Interface mutations in a minibinder against a uracil-DNA glycosylase-like protein

The target is a uracil-DNA glycosylase-like domain-containing protein from Bacillaceae, or possibly one domain of it: MKDDFAFDMSDISPIIFKPDYYNSYPSFVNRSNGISHFHLKTSIMSCSTCSYHEGDYTLPLNNMHASFMIVGETPYDVHFETEHGQILSHIIRQLHVDLDHIYLTSIKKSVEAVDPCHKHLSSEVIVIQPKMIVALGYGPANSLSDQIDFPGQGKTLINGSDFVVTHSLEDIIHEPSKYEELFQHMQMAFNQWQFRLQQQRSDYNYSRV

The starting design is a 73-residue minibinder: MTKKERLEELKRRIAASTDPAEKARLEDEFFAMFFSATDEEFAETMEIAMDVLRKASPEGRRRVLRALDEYLQ

A model of the two together, with the target as the first chain:
């Protein structure tokens, strides 16, 4: 069991950025500020394809400086009051990760969506520039990479984001015995994310000395 | 008045309005002021702006997006 969970920092994988997804993103990507984050949220909330509705589960308000991204299948996965979100909330509390560091999203932006909104996820990755992306299930994983073999795989994407695929929360609801694997995958992702933060801080301090 | 206080006042006026044209005008004024925020002001006002955006009509949200695109060009 433990030997099945490994992060390979040498495994570089391309992110799937189709031209139409890329063209929907504003050209000011080098601006790490609230206006870019607000533009992203406004774009999602204005999309007629996603059928956003007041009163539906909306995407959480995220810290614009969050660097640990968790991608679910639907809004239910990332709202802590739902059955799905309770599982995720429990894991986050056990890992002691501050919510200010977590960017919560899903490949479908409304519960009524039939198809995932790949362009919005691509825009989120471009704007947020996360250090770690956790894909909750094969749907989110396939939206970001075409080189996914199995849950528990960890690798670094070509844009520099680390990437971990694990079970969907729906899988856990239907097969609770998979919870321990989900937790171990999340622990690996959290450990790798902390490693990247320490590496970044070391590089910054060295250059400032 | 701080930008946060000014935006809170505009939010209250938007919520109180029953005239769609007045509501749209107030929303435009709100977001024009919000777009010009400094980084510190964004940290204080983002939640206020998101609440106004969530309560806007679909047409209102699209109007905000167009205005934001223009501002950022």

The site lies mainly along a helical stretch of the target from Gly34 to Ser46, which presents Ile35, Phe38, His39, Thr42 and Met45. The binder meets it chiefly with helices 3 and 4, with some contact from helix 2. All mutations are in the binder, and each mutant is made from, and compared with, the best design so far. Structures and binding effects alike are model predictions, so experiments might show something different.

Mutant 1. With Phe34→Leu, Leu65→Lys and Leu72→Phe, the predicted association of the binder with the target improves. Leu34 still rests against target Phe38, while Lys65 keeps target Ser43 but gives up His39 and Thr42. The larger Phe72 adds target Ser36 to its contacts with Phe28, Ile35 and His39, and binder Asp39 gains a hydrogen bond to the backbone of target Gly34. No single mutation can be credited, and all three are carried forward.

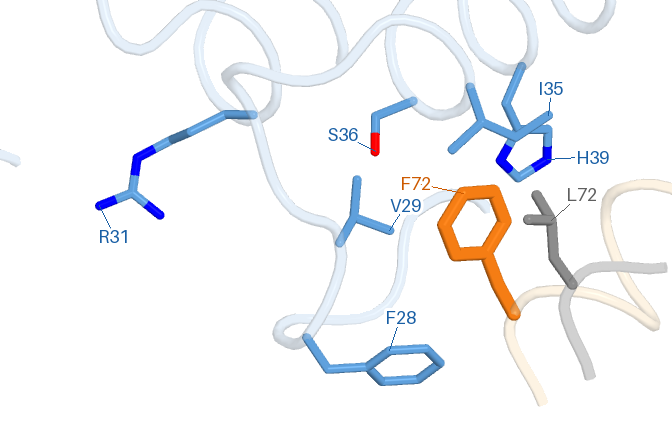
Leu72→Phe near target Phe28, Ile35, Ser36 and His39, with the old side chain gray, the new one orange and target residues blue. Each close-up shows one of several predicted models, with close polar atoms joined by dashes; the text counts only contacts that most of the models share.

Mutant 2. Carrying Met46→Arg, Tyr71→Phe and Phe72→Arg, the binder is severely impaired in predicted binding. Beforehand, Met46 lies against target Gly34 and Phe38, and both aromatic residues touch target Ile35. The mutant cannot be placed reliably, so its contacts are unknown. Two new charges on a largely nonpolar surface are a plausible cause, and the set is discarded.

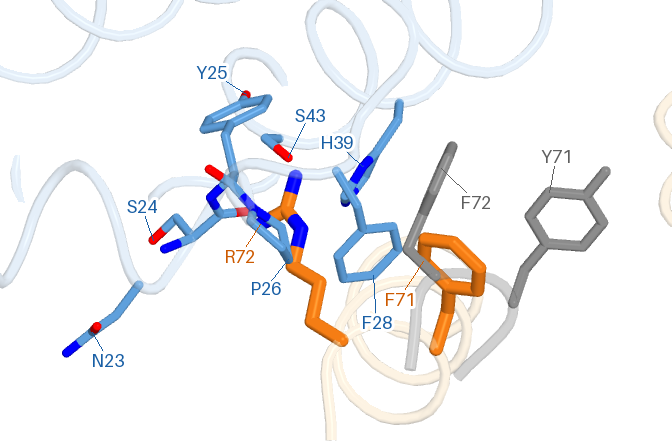
Phe72→Arg and Tyr71→Phe, overlaid on the earlier design's pose, near target Tyr25, Phe28 and His39.

Mutant 3. With Leu68→Phe, computed binding goes down sharply. Leucine fits among target Ile35, Phe38, His39 and Thr42, whereas phenylalanine misses Thr42. Binder Phe35 also comes away from target Ile35 and Phe38, suggesting that the bulkier, rigid ring disturbs the surrounding fit. Leu68 stays.

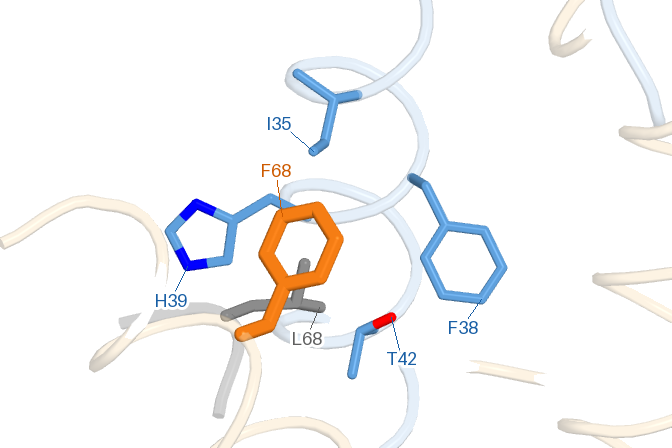
Leu68→Phe among target Ile35, Phe38, His39 and Thr42.

Mutant 4. The Leu53→Ala mutant's predicted affinity is far lower than that of the best design so far. Leucine spans target Phe38, Thr42 and Met45, but alanine reaches only Phe38. The hydrogen bond from binder Asp69 to target His39 also disappears, so this helix 3 leucine may help seat helix 4 as well. It is retained.

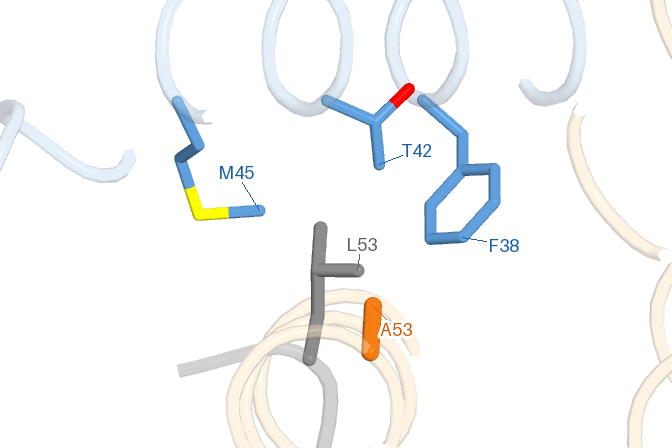
Leu53→Ala beside target Phe38, Thr42 and Met45.

Mutant 5. With Ala43→Glu, the modelled association improves. Alanine has no consistent contact with the target, while the longer glutamate lies against target Met64 and forms a hydrogen bond with target His65. The gain probably comes from extending the interface onto this loop with a side chain that can accept a hydrogen bond. Glu43 is carried forward.

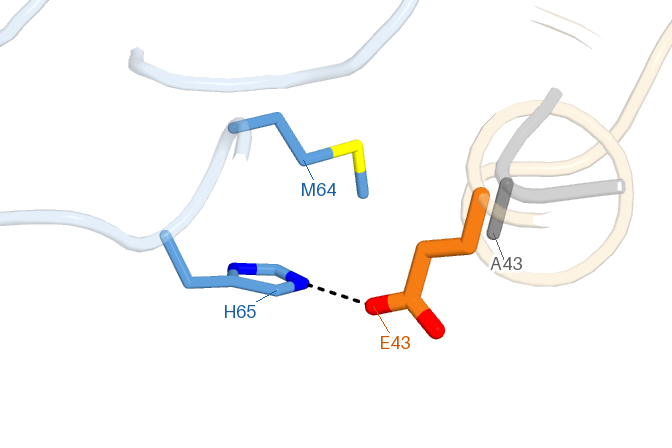
Ala43→Glu beside target Met64 and His65.

Mutant 6. Carrying Leu68→Glu, the binder is expected to bind much more weakly than the best design so far. No dependable binding arrangement emerges for it. Leucine sits among target Ile35, Phe38, His39 and Thr42, where a carboxylate would probably shed water with little compensation. The mutation is dropped.

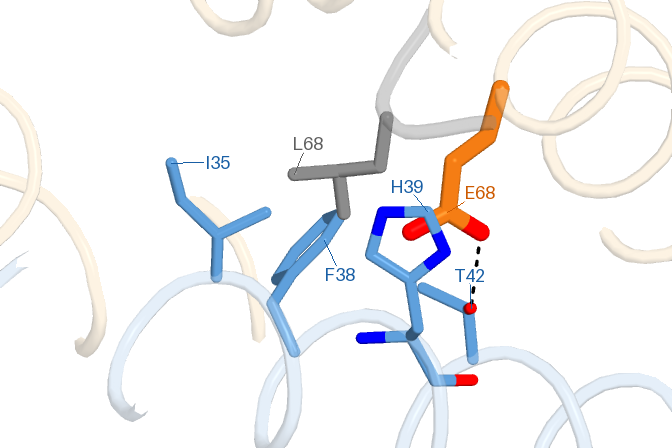
Leu68→Glu with target Ile35, Phe38, His39 and Thr42.

Mutant 7. The effect of Met46→Ala is that predicted binding falls steeply. Methionine here bridges target Gly34, Phe38 and Leu61, and alanine keeps only Leu61. Binder Phe35 and Glu47 lose target contacts too. Removing the long nonpolar side chain likely leaves a gap beside target Phe38, and Met46 is kept.

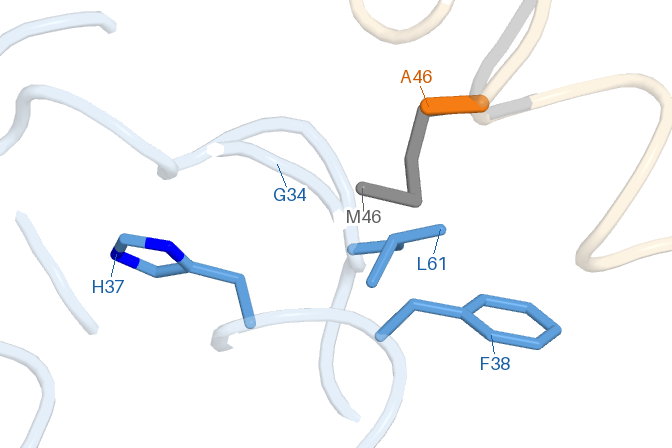
Met46→Ala near target Gly34, His37, Phe38 and Leu61.

Mutant 8. The mutant combining Phe35→Pro, Phe42→Met and Phe72→Met has a higher predicted affinity than the best design so far. In a binder loop, Pro35 only grazes target Ile35, where phenylalanine touches both Ile35 and Phe38. Met42 trades target Ile35 for Phe38, and Met72 keeps target Ile35 and His39 but leaves Phe28 and Ser36. These contacts, mostly losses, do not readily explain the gain or assign it to one mutation. All three are carried forward.

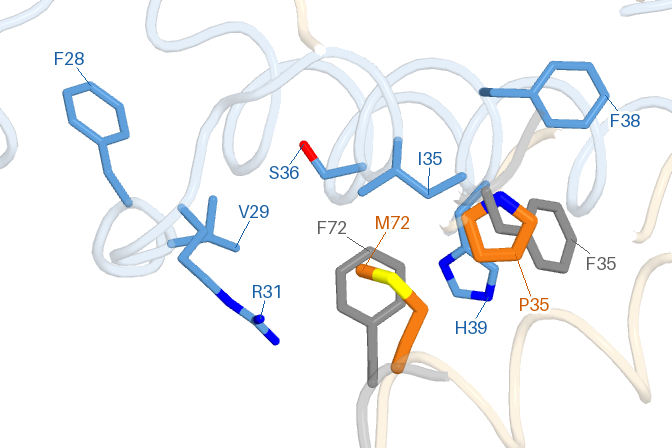
Phe72→Met and Phe35→Pro near target Phe28, Ile35, Phe38 and His39.

Mutant 9. With Glu47→Met, Leu53→Arg and Arg61→Val, the computed association deteriorates greatly, and the binder's placement becomes uncertain. In the parent, Glu47 touches target Leu61, and Arg61 lies along target Met45 and Ser46. A charge in place of Leu53, between target Phe38, Thr42 and Met45, is a likely liability, although its effect is not isolated. None of the three is kept.

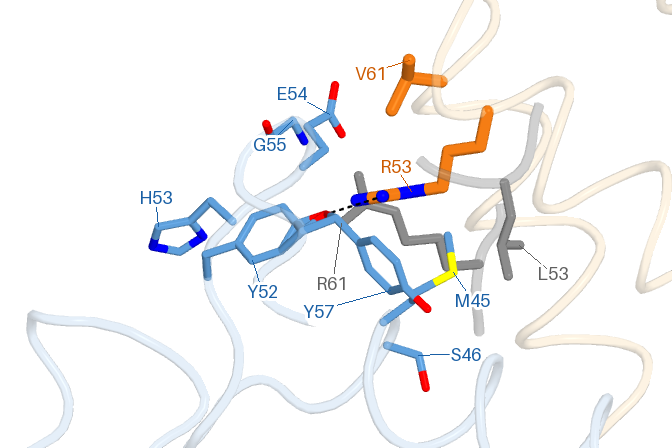
Leu53→Arg and Arg61→Val near target Met45, Ser46 and Tyr52.

Mutant 10. Carrying Met46→Glu, Lys65→Leu and Met72→Leu, the binder is impaired in modelled binding. Glu46 forms a salt bridge with target Lys41 in place of methionine's packing against target His37 and Phe38. Leu65 adds target His39, while Leu72 loses target Ile35. The new contacts apparently fail to repay the lost packing, and the set is not adopted.

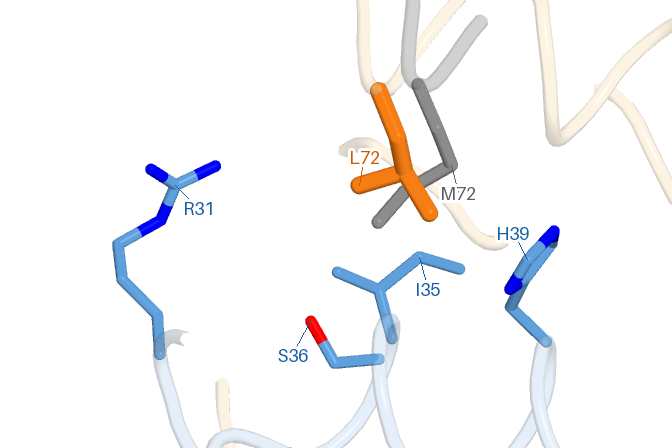
Met72→Leu beside target Arg31, Ile35, Ser36 and His39.

Mutant 11. With Glu47→Ile, predicted binding goes down. Both side chains touch target Leu61, so the contacts do not explain the difference. Isoleucine branches close to the backbone and may suit helix 3 less well, or the lost charge may matter. Glu47 stays.

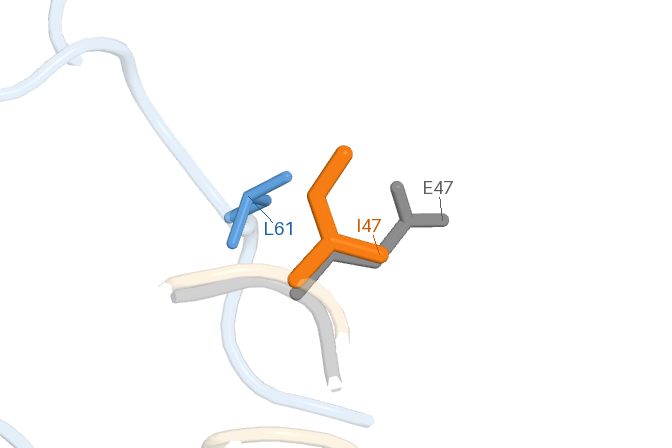
Glu47→Ile next to target Leu61.

Mutant 12. For the mutant with Glu43→Asp, Met50→Arg and Arg62→Glu, expected affinity is far lower, and no trustworthy complex is obtained. Aspartate may be too short to reach target His65 as Glu43 does, and Arg50 would bring a like charge toward target Lys41, which Met50 contacts along with target Leu61. Arg62 only brushes target Ser46 to begin with. The causes cannot be separated, and all three mutations are dropped.

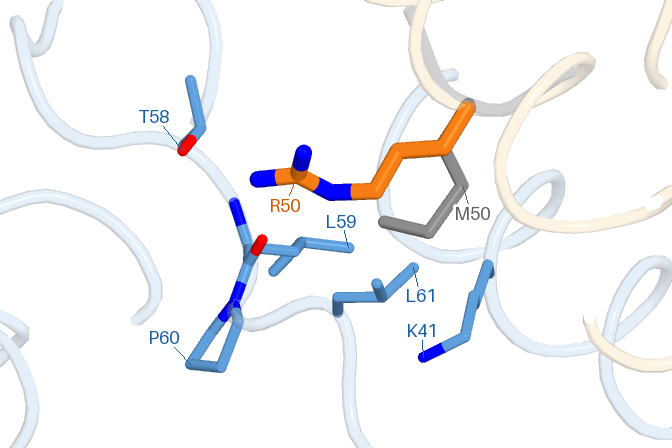
Met50→Arg, overlaid on the earlier design's pose, near target Lys41, Thr58, Leu59 and Leu61.

Mutant 13. With Leu34→Gln, Asp39→Asn and Met42→Phe, the predicted association deteriorates severely. Gln34 still meets target Phe38, Asn39 keeps the hydrogen bond to the backbone of target Gly34 but loses target Asn33, and Phe42 adds target Ile35. Such modest changes explain little of so large a loss, though a polar amide against the target's ring or the removal of a charge could contribute. The set is discarded.

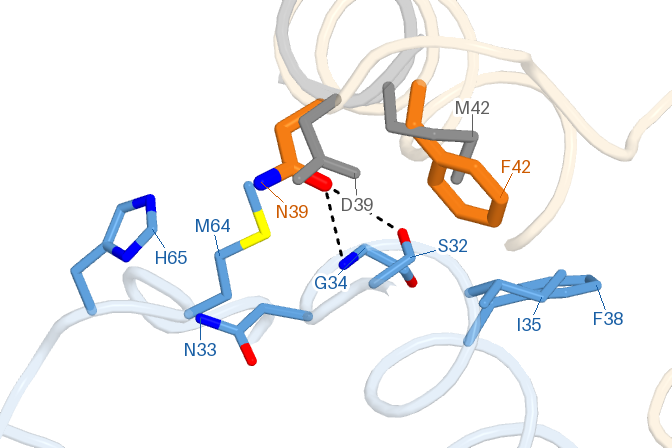
Asp39→Asn and Met42→Phe near target Asn33, Gly34, Ile35, Phe38 and Met64.

Mutant 14. Carrying Asp39→Glu, Ala49→Val and Arg61→Asp, the binder is greatly impaired in computed binding and has no well-defined position on the target. Lengthening Asp39 could upset its hydrogen bond to target Gly34, and valine could crowd target Phe38, which Ala49 already touches. Aspartate also lacks arginine's reach toward target Met45 and Ser46. These remain conjectures, and none of the mutations is kept.

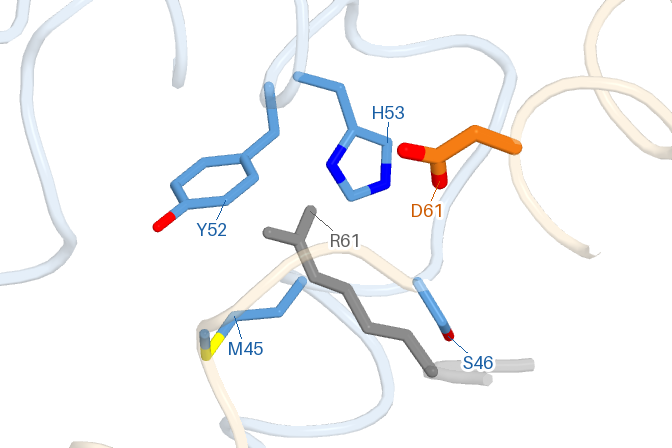
Arg61→Asp, overlaid on the earlier design's pose, near target Met45, Ser46, Tyr52 and His53.

Mutant 15. When Phe31→Leu, Met50→Val and Leu53→Gln are combined, predicted binding drops a long way, leaving no reliable structure of the complex. In the parent, Phe31 and Leu53 both contact target Phe38, and Met50 contacts target Lys41 and Leu61. Shrinking two of these side chains and making the other polar probably erodes the hydrophobic center of the interface. The parent is retained.

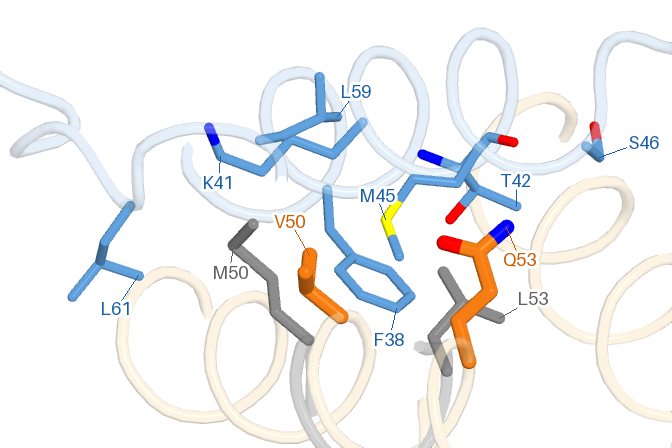
Met50→Val and Leu53→Gln, overlaid on the earlier design's pose, near target Phe38, Lys41, Thr42, Met45 and Leu61.

Mutant 16. The mutant bearing Leu34→Gln, Ala49→Ile and Lys65→Gly has a much lower modelled affinity. Gln34 and Ile49 remain against target Phe38, but binder Leu53 loses that contact, perhaps displaced by the larger isoleucine. Where lysine lies along target Thr42 and Ser43, glycine scarcely reaches Thr42 and may also loosen helix 4. Any of the three could contribute, and all are dropped.

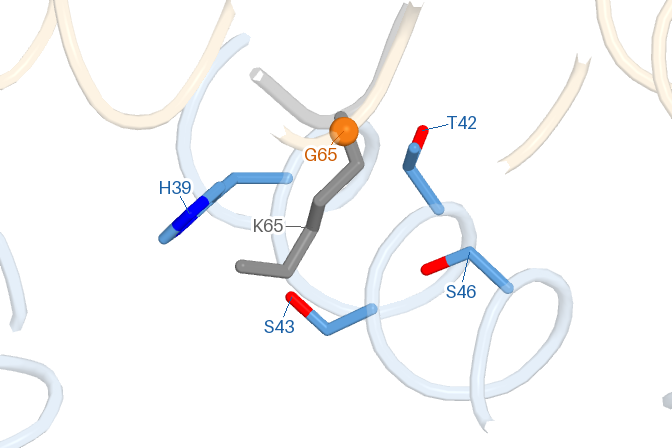
Lys65→Gly near target His39, Thr42, Ser43 and Ser46.

Mutant 17. With Lys65→Gln, the predicted association weakens. Glutamine preserves the contacts with target Thr42 and Ser43 and adds a hydrogen bond to Ser43, while binder Glu43 loses touch with target Met64. The contacts give no clear cause, but a hydrogen bond that competes with water often earns little. Lys65 is kept.

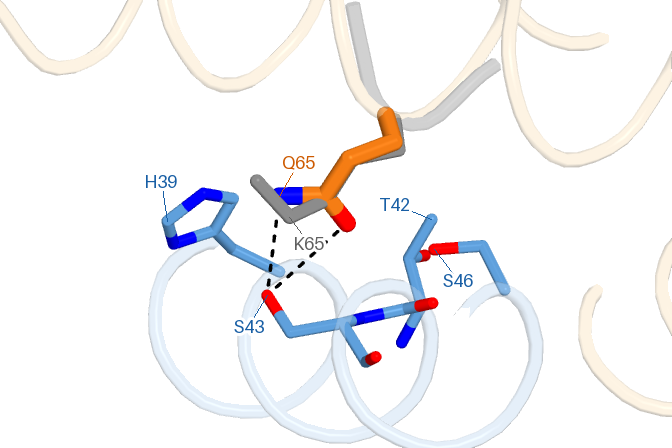
Lys65→Gln beside target His39, Thr42, Ser43 and Ser46.

Mutant 18. Carrying Met42→Arg, the binder is predicted to bind far less well than the best design so far. Arginine keeps target Gly34 but exchanges Phe38 for Ile35. Binder Asp39 also loses its contact with target Asn33 and its hydrogen bond to the backbone of target Gly34. The long, charged side chain seems to disrupt both the packing and the neighboring polar contact, and Met42 stays.

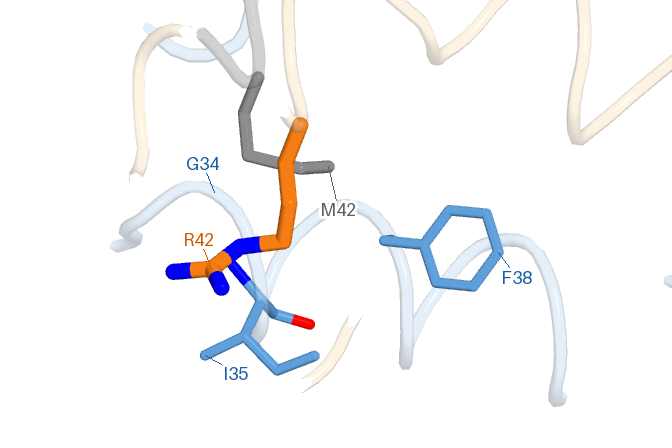
Met42→Arg near target Gly34, Ile35 and Phe38.

The best design overall is mutant 8: MTKKERLEELKRRIAASTDPAEKARLEDEFFAMLPSATDEEMEETMEIAMDVLRKASPEGRRRVKRALDEYMQ

It differs from the start by Phe34→Leu, Phe35→Pro, Phe42→Met, Ala43→Glu, Leu65→Lys and Leu72→Met. Its predicted binding is far better than that of the starting design, and its interface is modelled with confidence.

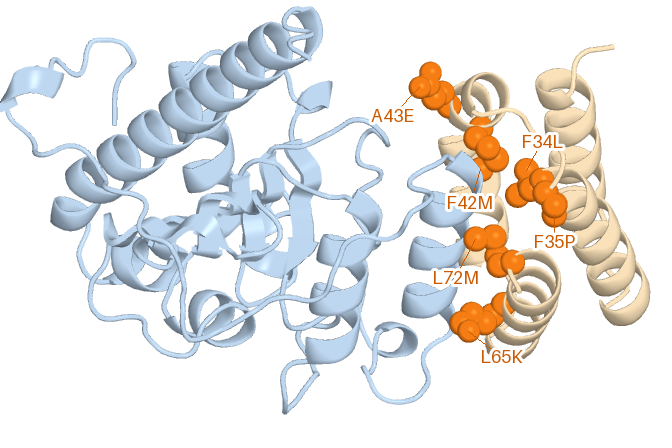
The whole final complex, with the target pale blue, the binder pale orange and side chains that differ from the start shown as orange spheres.

The predictions favor a binder that surrounds target Phe38 with nonpolar side chains, here Phe31, Leu34, Met42, Met46, Ala49, Leu53 and Leu68. Single mutations give the firmest support to methionine at binder positions 42 and 46 and leucine at 53 and 68. Fit matters as well as hydrophobicity, since alanine appears too small at 46 and 53, and phenylalanine too bulky at 68.

Around this center, the predictions favor binder Glu43 reaching the target loop at Met64 and His65, glutamate over isoleucine at binder position 47, and lysine over glutamine at 65. The best design also has hydrogen bonds from Asp39 to the backbone of target Gly34 and from Asp69 to target His39, though neither residue is tested alone. The changes to avoid are those that put charge into the nonpolar center, hollow it out or overfill it. A new salt bridge or hydrogen bond does not by itself ensure better predicted binding, particularly when packing is lost along with it.